# Antibody design against a bacterial DUF2442 domain-containing protein

Target sequence: MESVIQVLPKDNYKLELWFDTGEHRLFDMSPYLNKGVFIKLKDRALFDQAYVGLGTVCWPGELDVAPETLYDRSTALG

Starting antibody Fv (heavy chain H: and light chain L:, each numbered sequentially): VH: QVQLKESGPGLVAPSQSLSITCTVSGLSPTIYIDNWVRQPPGKGLEWLGMIFLDGTELYNSTLKSRLSISKDNSKSQIFLKMNSLQTIDDARYYCVRLHVKLSAFAYWGQGTLVTVSA VL: QAVVTQESALTTSPGETVTLTCRSSTGTAAMLSNANWVQEKPDHLFTGLIGAASNRVPGVPARFSGSLIGDKAALTITGAQTEDEAIYFCALKINNLWVFGGGTKLTVL

Predicted starting complex, target first:
């Protein structure tokens, strides 16, 4: 399973991700922002607090995304 | 076993630029992130920035406007450039290779002393 | 602005167990999962000890272990030796960028 080692929140609810495979990828969070607890992330101040926890992207308030979703639904940047 | 060695100018005049080269030799992990760190005399460590395998750079937010990190993979070299040096920039400068699988600052150079003299 | 805090100095004796701690003013346990420990010996000799809170770098003696305890990252030396007298820095990721603590001077008498 590919693990996230670095995240950088970007404009338009995108996330730059670096994985433990050496891959650099872009993930679009916007399709998920109308689903359940992820509605909170429409707040840019909260979204911009993305951090890496346990090999995936987390936010304060016990929000996280499955690591397979981040890898499988992202697109390569480099 | 990987070895890192910094080479820098020693003395820099105020307001001038600093250039340091880190040369990497030996057997290294295949997935790594290279970092620059400095230690002012008698003080702790300050992280300056890092460069990923794909060439993307991230920097200390307070120093970002003065810093540039680059690399030449064919020569196994990483470069630090810093502009507009002042005496507060006196430090020993280190390159550090982060072992990605361990998430560890595993491999350190011996550092090179930089003094900004009037 | 977040600060990474360590004890400034600790004293131990050979054979004793000592624990150094590292915390951020804003950190959670999950944000500590990247915690690093680095040893500085004379003259300016830096050695990576621990990454990802608990991963020992190959070649580091087994008496060094890393853990998370509450809101802190911890480095434990089980059976300290005189050669362990050094300065120990931790590093944490804060806002996805590395920040080093001020360092702990460990004296082994």
């Amino acid at each position: 399973m590919e693990s996230v080692i670095q995240v950088l929140p970007k404009d338009n609810y995108k996330l730059e991700l670096w994985f433990d495979t050496g891959e650099h990828r872009l993930f679009d969070m916007s399709p998920y922002l109308n689903k359940g607890v992820f509605i909170k992330l429409k707040d840019r101040a909260l979204f911009d607090q993305a951090y890496v926890g346990l090999g995936t992207v987390c936010w304060p308030g016990e929000l996280d995304v499955a690591p397979e979703t981040l890898y499988d639904r992202s697109t390569a940047l480099g | 076993q990987v070895q890192l060695k910094e080479s820098g100018p020693g003395l820099v005049a105020p307001s001038q630029s600093l250039s340091i080269t880190c040369t990497v030799s030996g057997l290294s992990p295949t997935i790594y992130i290279d970092n620059w760190v400095r230690q002012p005399p008698g003080k702790g460590l300050e992280w300056l920035g890092m460069i990923f395998l794909d060439g993307t750079e991230l920097y200390n937010s307070t120093l970002k406007s003065r810093l540039s990190i680059s690399k030449d993979n064919s020569k196994s070299q990483i470069f630090l450039k810093m502009n507009s040096l002042q005496t507060i920039d006196d430090a020993r400068y280190y390159c550090v290779r982060l072992h990605v699988k361990l998430s560890a600052f595993a491999y350190w150079g011996q550092g090179t002393l930089v003094t900004v003299s009037a | 602005q977040a600060v990474v805090t360590q004890e400034s100095a600790l004293t131990t004796s050979p054979g004793e167990t000592v624990t150094l701690t590292c915390r951020s003013s804003t950190g959670t346990a999950a944000m500590l999962s990247n915690a690093n420990w680095v040893q500085e010996k004379p003259d300016h000799l830096f050695t990576g000890l621990i990454g990802a809170a608990s991963n020992r770098v190959p070649g580091v003696p087994a008496r060094f272990s890393g853990s998370l305890i509450g809101d802190k990252a911890a480095l434990t030396i089980t059976g300290a030796q005189t050669e362990d007298e050094a300065i120990y820095f931790c590093a944490l990721k804060i806002n996805n960028l590395w920040v080093f603590g001020g360092g702990t001077k460990l004296t082994v008498l």

None of these antibodies has been made or tested, so every structure and binding effect here is a computed prediction.

## Heavy-chain loops and the light-chain edge

Design 1. Once H:phenylalanine 52 to tyrosine and H:leucine 58 to methionine are made, the antibody is predicted to grip the target far more loosely than the start does. Both positions lie in CDR-H2, where H:Phe52 rests against target Gln6 and Trp18, and H:Leu58 against Gln6. Tyrosine adds a hydroxyl and methionine is more flexible than leucine, but the model finds no reliable binding pose to show which matters. The starting sequence remains the working design.

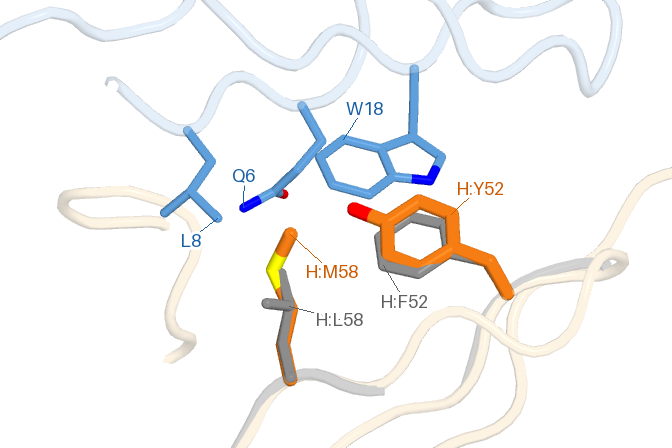
H:phenylalanine 52 to tyrosine and H:leucine 58 to methionine are laid onto the earlier pose, with old side chains gray, new ones orange, and target Gln6, Leu8 and Trp18 blue. Dashes in these pictures mark polar contacts in a single prediction; the text goes by what most predictions agree on, which may be fewer bonds.

Design 2. If you change H:isoleucine 31 to arginine and L:asparagine 34 to tyrosine, predicted binding drops sharply. H:Ile31 in CDR-H1 sits against target Thr21, while L:Asn34 in CDR-L1 only grazes target Val52. Both replacements are larger, so crowding is plausible, although the variant cannot be placed well enough to tell. Neither edit is kept.

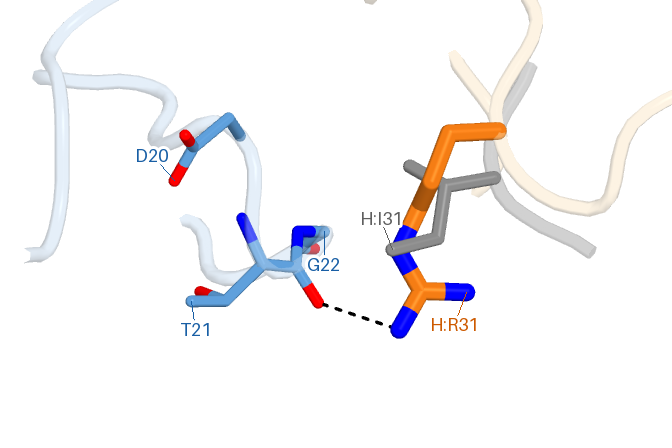
H:isoleucine 31 to arginine is shown with target Asp20, Thr21 and Gly22.

Design 3. Changing H:isoleucine 31 to valine and L:serine 33 to aspartate leaves the antibody a stronger predicted binder. Valine keeps the contact with target Thr21 using a shorter branched side chain. In CDR-L1, L:Ser33 brushes target Val52, Gly53 and Leu54, and the aspartate brushes only Gly53 and Leu54. These small differences do not explain the gain, and neither edit can be credited alone. Both enter the working design.

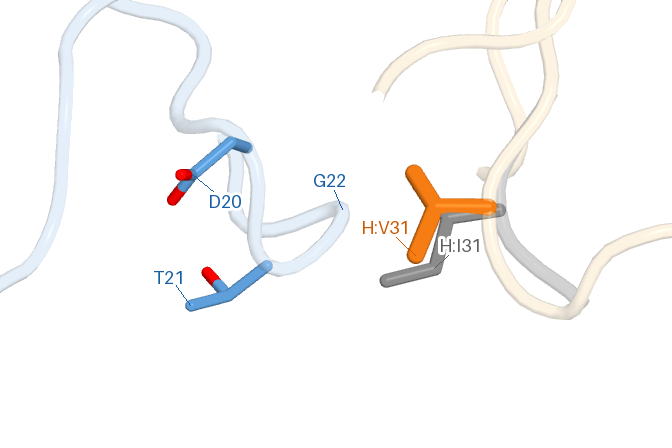
H:isoleucine 31 to valine is shown with target Asp20, Thr21 and Gly22.

Design 4. With H:aspartate 54 to phenylalanine and H:leucine 58 to phenylalanine in place, the modelled grip is much looser than the working design's. H:Asp54 in CDR-H2 lies against target His24 and hydrogen bonds to it, while H:Leu58 meets target Gln6. A phenyl ring cannot replace that hydrogen bond, which may account for the loss, but no dependable pose emerges to confirm it. Both edits are dropped.

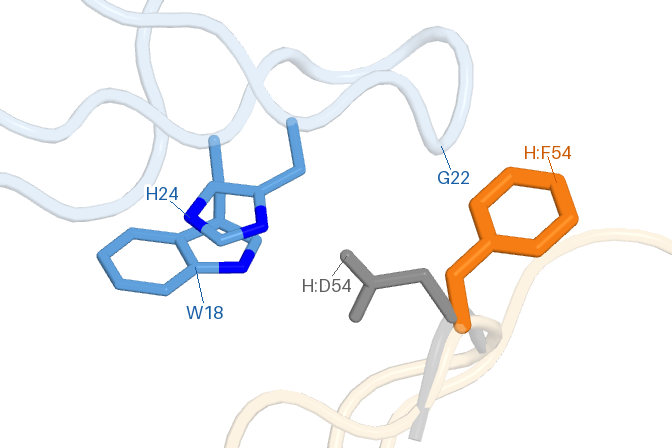
H:aspartate 54 to phenylalanine is laid onto the earlier pose beside target Trp18, Gly22 and His24.

## The light-chain loops

Design 5. If you change L:methionine 31 to glycine, predicted binding goes up. The CDR-L1 methionine leans on target Tyr51, whereas glycine hardly reaches it, so direct contact does not explain the result. Glycine allows backbone angles that other residues resist, and it may let the loop settle more comfortably against the target. The edit joins the working design.

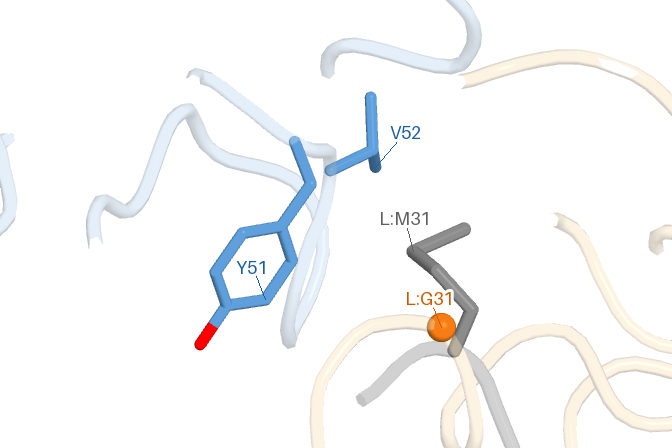
L:methionine 31 to glycine is shown with target Tyr51 and Val52.

Design 6. Changing L:lysine 93 to leucine leaves a far weaker binder in the prediction. From CDR-L3, the lysine hydrogen bonds to target Gln6 and to the backbone of target Ile5. Leucine is shorter, has no side-chain donor, and only skims those residues. A salt bridge from H:Lys101 to target Asp20, also seen at the start, reappears without making up the difference. This target strand seems to need a polar partner, and L:Lys93 stays.

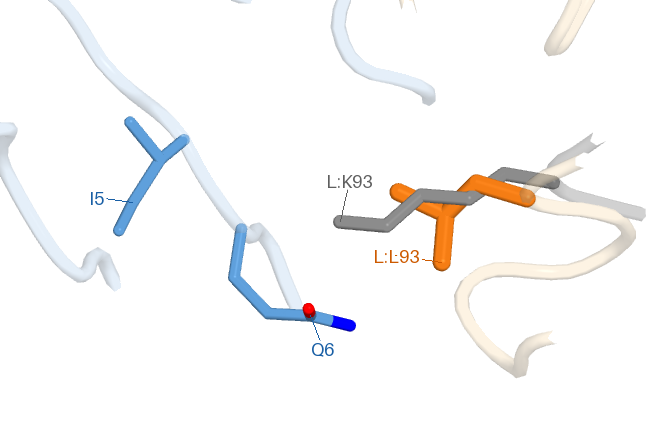
L:lysine 93 to leucine is shown with target Ile5 and Gln6.

## Around target Gln6 and Trp18

Design 7. Once H:phenylalanine 52 to tyrosine is made on its own, the antibody is expected to hold the target far more loosely. The phenylalanine fits against target Gln6 and Trp18, while the tyrosine variant has no trustworthy pose. The only chemical difference is a hydroxyl, which suggests that the site lacks either room or a hydrogen-bond partner for it. This edit could also account for design 1, and it is discarded.

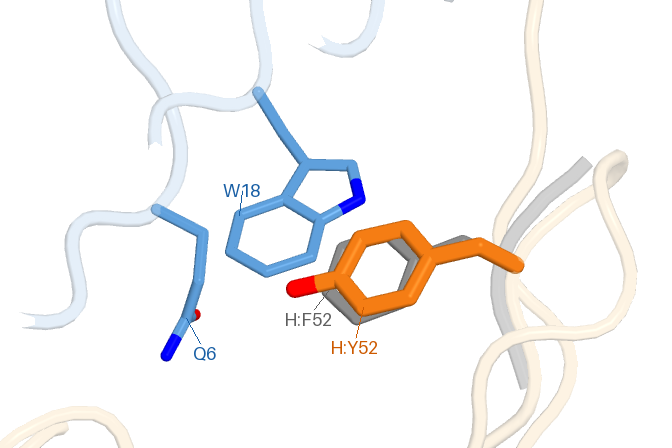
H:phenylalanine 52 to tyrosine is laid onto the earlier pose beside target Gln6 and Trp18.

Design 8. If you change H:leucine 58 to isoleucine and H:serine 103 to arginine, computed binding goes down. Isoleucine keeps leucine's contact with target Gln6. H:Ser103 in CDR-H3 has no lasting target contact, and the arginine only brushes target Ser3, Val4, Ile5 and Gly55. The H:Lys101 salt bridge to target Asp20 returns here too. A bulky charge without a firm partner may be costly, but so may isoleucine's different branching. The working design is unchanged.

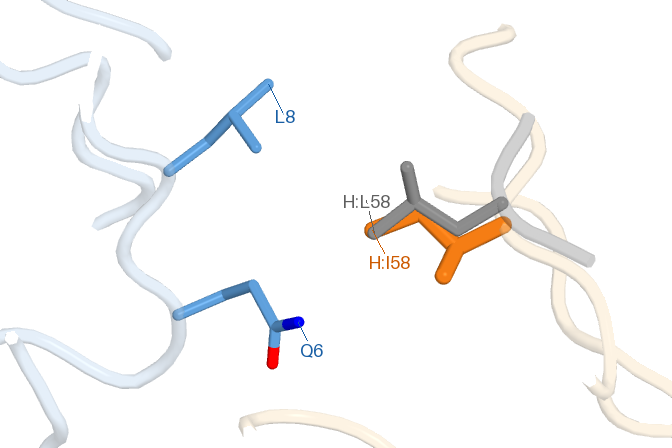
H:leucine 58 to isoleucine is shown with target Gln6 and Leu8.

Design 9. Pairing H:leucine 58 to isoleucine with L:threonine 28 to alanine leaves a much weaker predicted binder. H:Ile58 again meets target Gln6, and neither threonine nor alanine at the CDR-L1 position steadily touches the target. Elsewhere, L:Asn96 loses its packing against target Val7. The contacts do little to explain so large a fall, though an indirect change in loop shape is possible. Neither edit is carried forward.

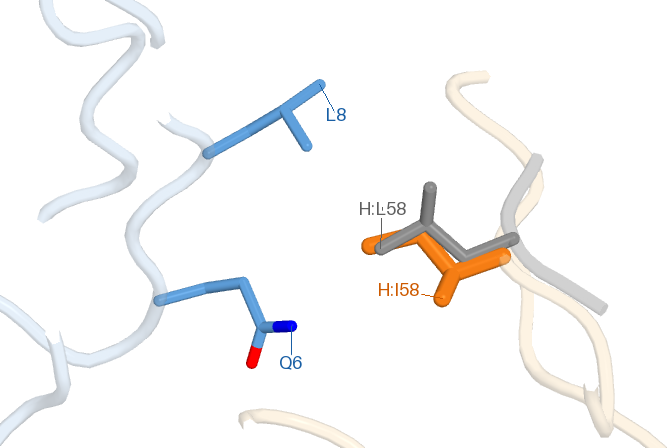
H:leucine 58 to isoleucine is drawn beside target Gln6 and Leu8.

## The CDR3 loops and their neighbors

Design 10. Once H:leucine 58 to isoleucine and H:valine 100 to alanine are made, the predicted grip is about as tight as the working design's. The contact with target Gln6 persists. H:Val100 in CDR-H3 presses against target Ile5 and Asp20, which the smaller alanine scarcely reaches. Meanwhile, H:Ile33 comes against Ile5, H:Lys101 gains packing and a salt bridge with Asp20, and L:Asn96 loses its packing with target Val7. Gains and losses may roughly cancel, and the edits are not adopted.

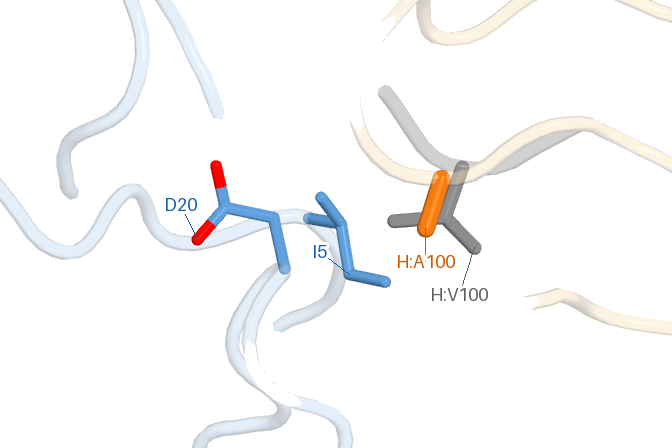
H:valine 100 to alanine is shown with target Ile5 and Asp20.

Design 11. If you change L:aspartate 33 to threonine and L:asparagine 96 to leucine, modelled binding falls steeply. In the current working design, L:Asp33 sits closely against target Gly53 and Leu54 and hydrogen bonds to the Leu54 backbone. L:Asn96 in CDR-L3 rests on target Val7, hydrogen bonds to the backbone of Val7 and Ala50, and uses its own backbone to bond with target Gln6.

The variant gives no reliable pose. Leucine is close to asparagine in size but lacks its amide, and threonine lacks aspartate's reach and charge, so lost hydrogen bonds are a likely cause at either site. Both edits are set aside.

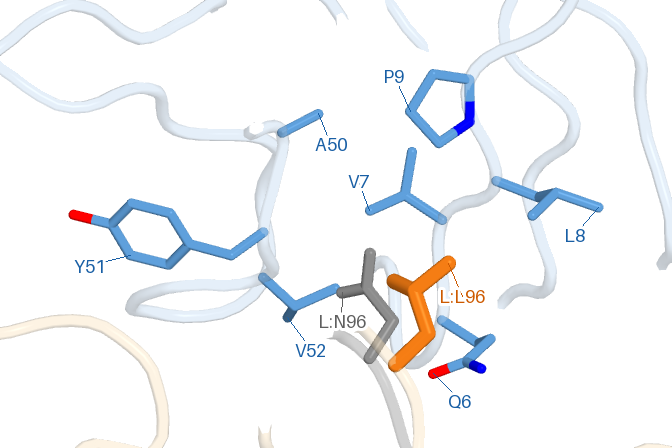
L:asparagine 96 to leucine is shown with target Gln6 through Pro9 and Ala50 through Val52.

Design 12. Combining H:leucine 58 to phenylalanine with H:valine 100 to alanine leaves the antibody a stronger binder in the model. Where leucine reaches only target Gln6, the ring also reaches Trp18. H:Ala100 keeps valine's contact with target Asp20 but gives up Ile5, which H:Ile33 and H:Phe52 now cover. H:Lys101 gains packing against Asp20, while L:Asn96 loses its packing with target Val7.

This sequence differs from design 10 only at heavy-chain position 58, so phenylalanine outperforms isoleucine alongside H:Ala100, plausibly through aromatic contact with Trp18. That also points suspicion in design 4 toward the loss of H:Asp54. Both edits enter the working design.

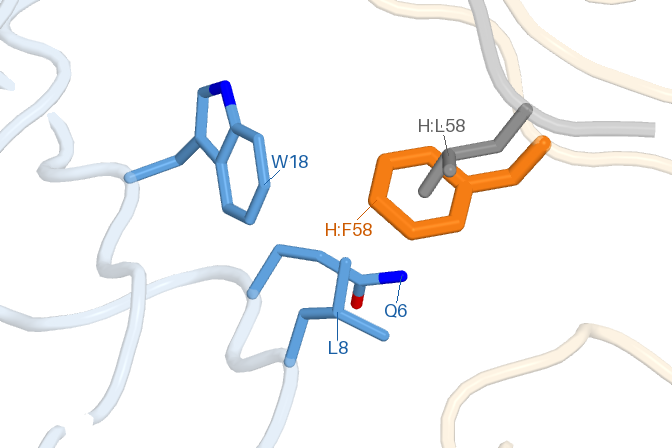
H:leucine 58 to phenylalanine is shown with target Gln6, Leu8 and Trp18.

## The aromatic patch and its polar rim

Design 13. After H:phenylalanine 58 to isoleucine and L:lysine 93 to serine, the antibody is predicted to grip far more loosely than the working design. Isoleucine retains target Gln6 but loses Trp18. Serine makes no steady target contact, giving up lysine's hydrogen bonds to Gln6 and the Ile5 backbone, and H:Phe52 also loses its packing with Ile5. Given designs 6 and 12, both edits probably contribute, and neither is kept.

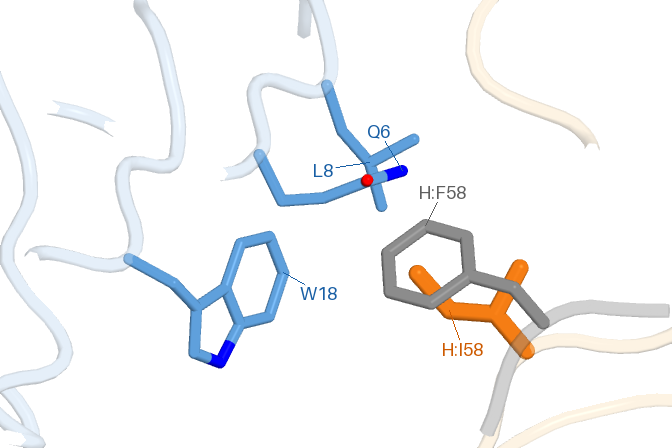
H:phenylalanine 58 to isoleucine is shown with target Gln6, Leu8 and Trp18.

Design 14. If you change H:phenylalanine 52 to leucine and H:lysine 101 to phenylalanine, expected binding goes down a long way. H:Phe52 spans target Ile5, Gln6 and Trp18, and H:Lys101 lies against target Asp20 in a salt bridge. Leucine offers no flat ring, and phenylalanine cannot pair with a carboxylate. Either loss could matter, and the variant's placement is too uncertain to say more. The working design stands.

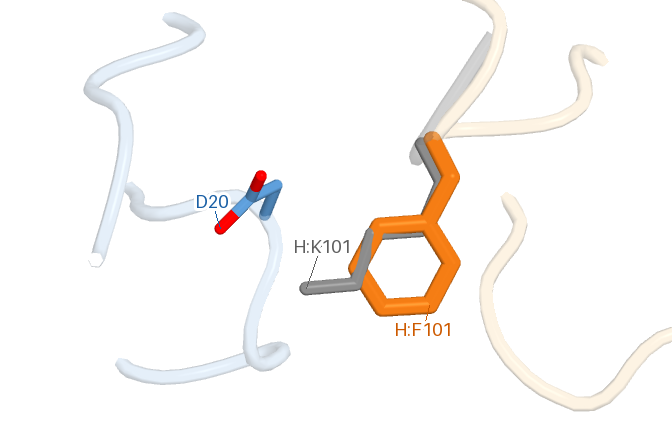
H:lysine 101 to phenylalanine is laid onto the earlier pose beside target Asp20.

Design 15. Changing H:phenylalanine 52 to tyrosine and H:leucine 53 to glutamate leaves a far weaker predicted binder. Before the edits, H:Phe52 covers target Ile5, Gln6 and Trp18, and its CDR-H2 neighbor H:Leu53 just grazes target Gly22. Afterward, no convincing pose is found. Design 7 suggests that the tyrosine is enough to cause this, leaving the effect of the glutamate unknown. Both edits are dropped.

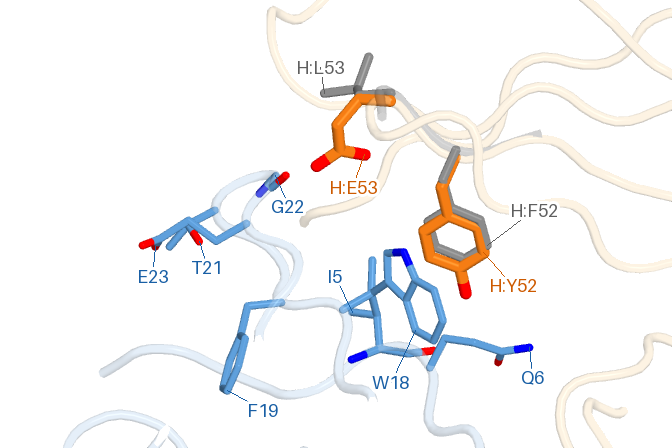
H:phenylalanine 52 to tyrosine and H:leucine 53 to glutamate are laid onto the earlier pose among target residues including Ile5, Gln6, Trp18 and Gly22.

## The whole interface

Design 12 is the best overall, with a confidently modelled interface and much stronger predicted binding than the start. It carries H:isoleucine 31 to valine, H:leucine 58 to phenylalanine, H:valine 100 to alanine, L:methionine 31 to glycine and L:serine 33 to aspartate.

Final sequence: VH: QVQLKESGPGLVAPSQSLSITCTVSGLSPTVYIDNWVRQPPGKGLEWLGMIFLDGTEFYNSTLKSRLSISKDNSKSQIFLKMNSLQTIDDARYYCVRLHAKLSAFAYWGQGTLVTVSA VL: QAVVTQESALTTSPGETVTLTCRSSTGTAAGLDNANWVQEKPDHLFTGLIGAASNRVPGVPARFSGSLIGDKAALTITGAQTEDEAIYFCALKINNLWVFGGGTKLTVL

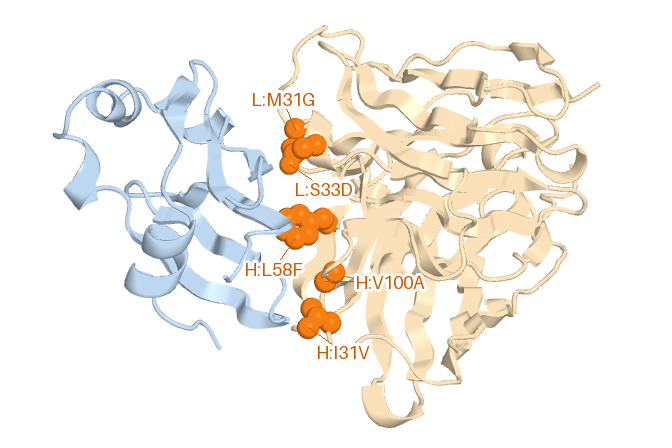
The final complex has the target in pale blue, the antibody in pale orange, and side chains that differ from the start as orange spheres.

The predictions favor a nonpolar heavy-chain surface over target Ile5, Gln6 and Trp18, built from the rings of H:Phe52 and H:Phe58 and flanked by H:Ile33 and H:Thr56. Around it they favor complementary polar groups, with H:Asp54 hydrogen bonding to target His24 and H:Lys101 pairing with target Asp20. Compact H:Val31 and H:Ala100 fit the target loop around Asp20, although neither edit is tried alone.

On the light chain, the predictions favor side chains that can hydrogen bond to the target's backbone: L:Lys93 to Ile5, L:Asn96 to Val7 and Ala50, L:Asn34 to Val52, and L:Asp33 to Leu54. Beside target Tyr51, L:Gly31 is preferred to methionine despite making less contact.

The clearest things to avoid, each predicted to be very costly alone, are a hydroxyl on H:Phe52 and leucine in place of L:Lys93. Paired edits argue less directly against hydrophobic replacements for H:Asp54, H:Lys101 or L:Asn96, and against much larger residues in place of H:Val31, H:Ser103 or L:Asn34.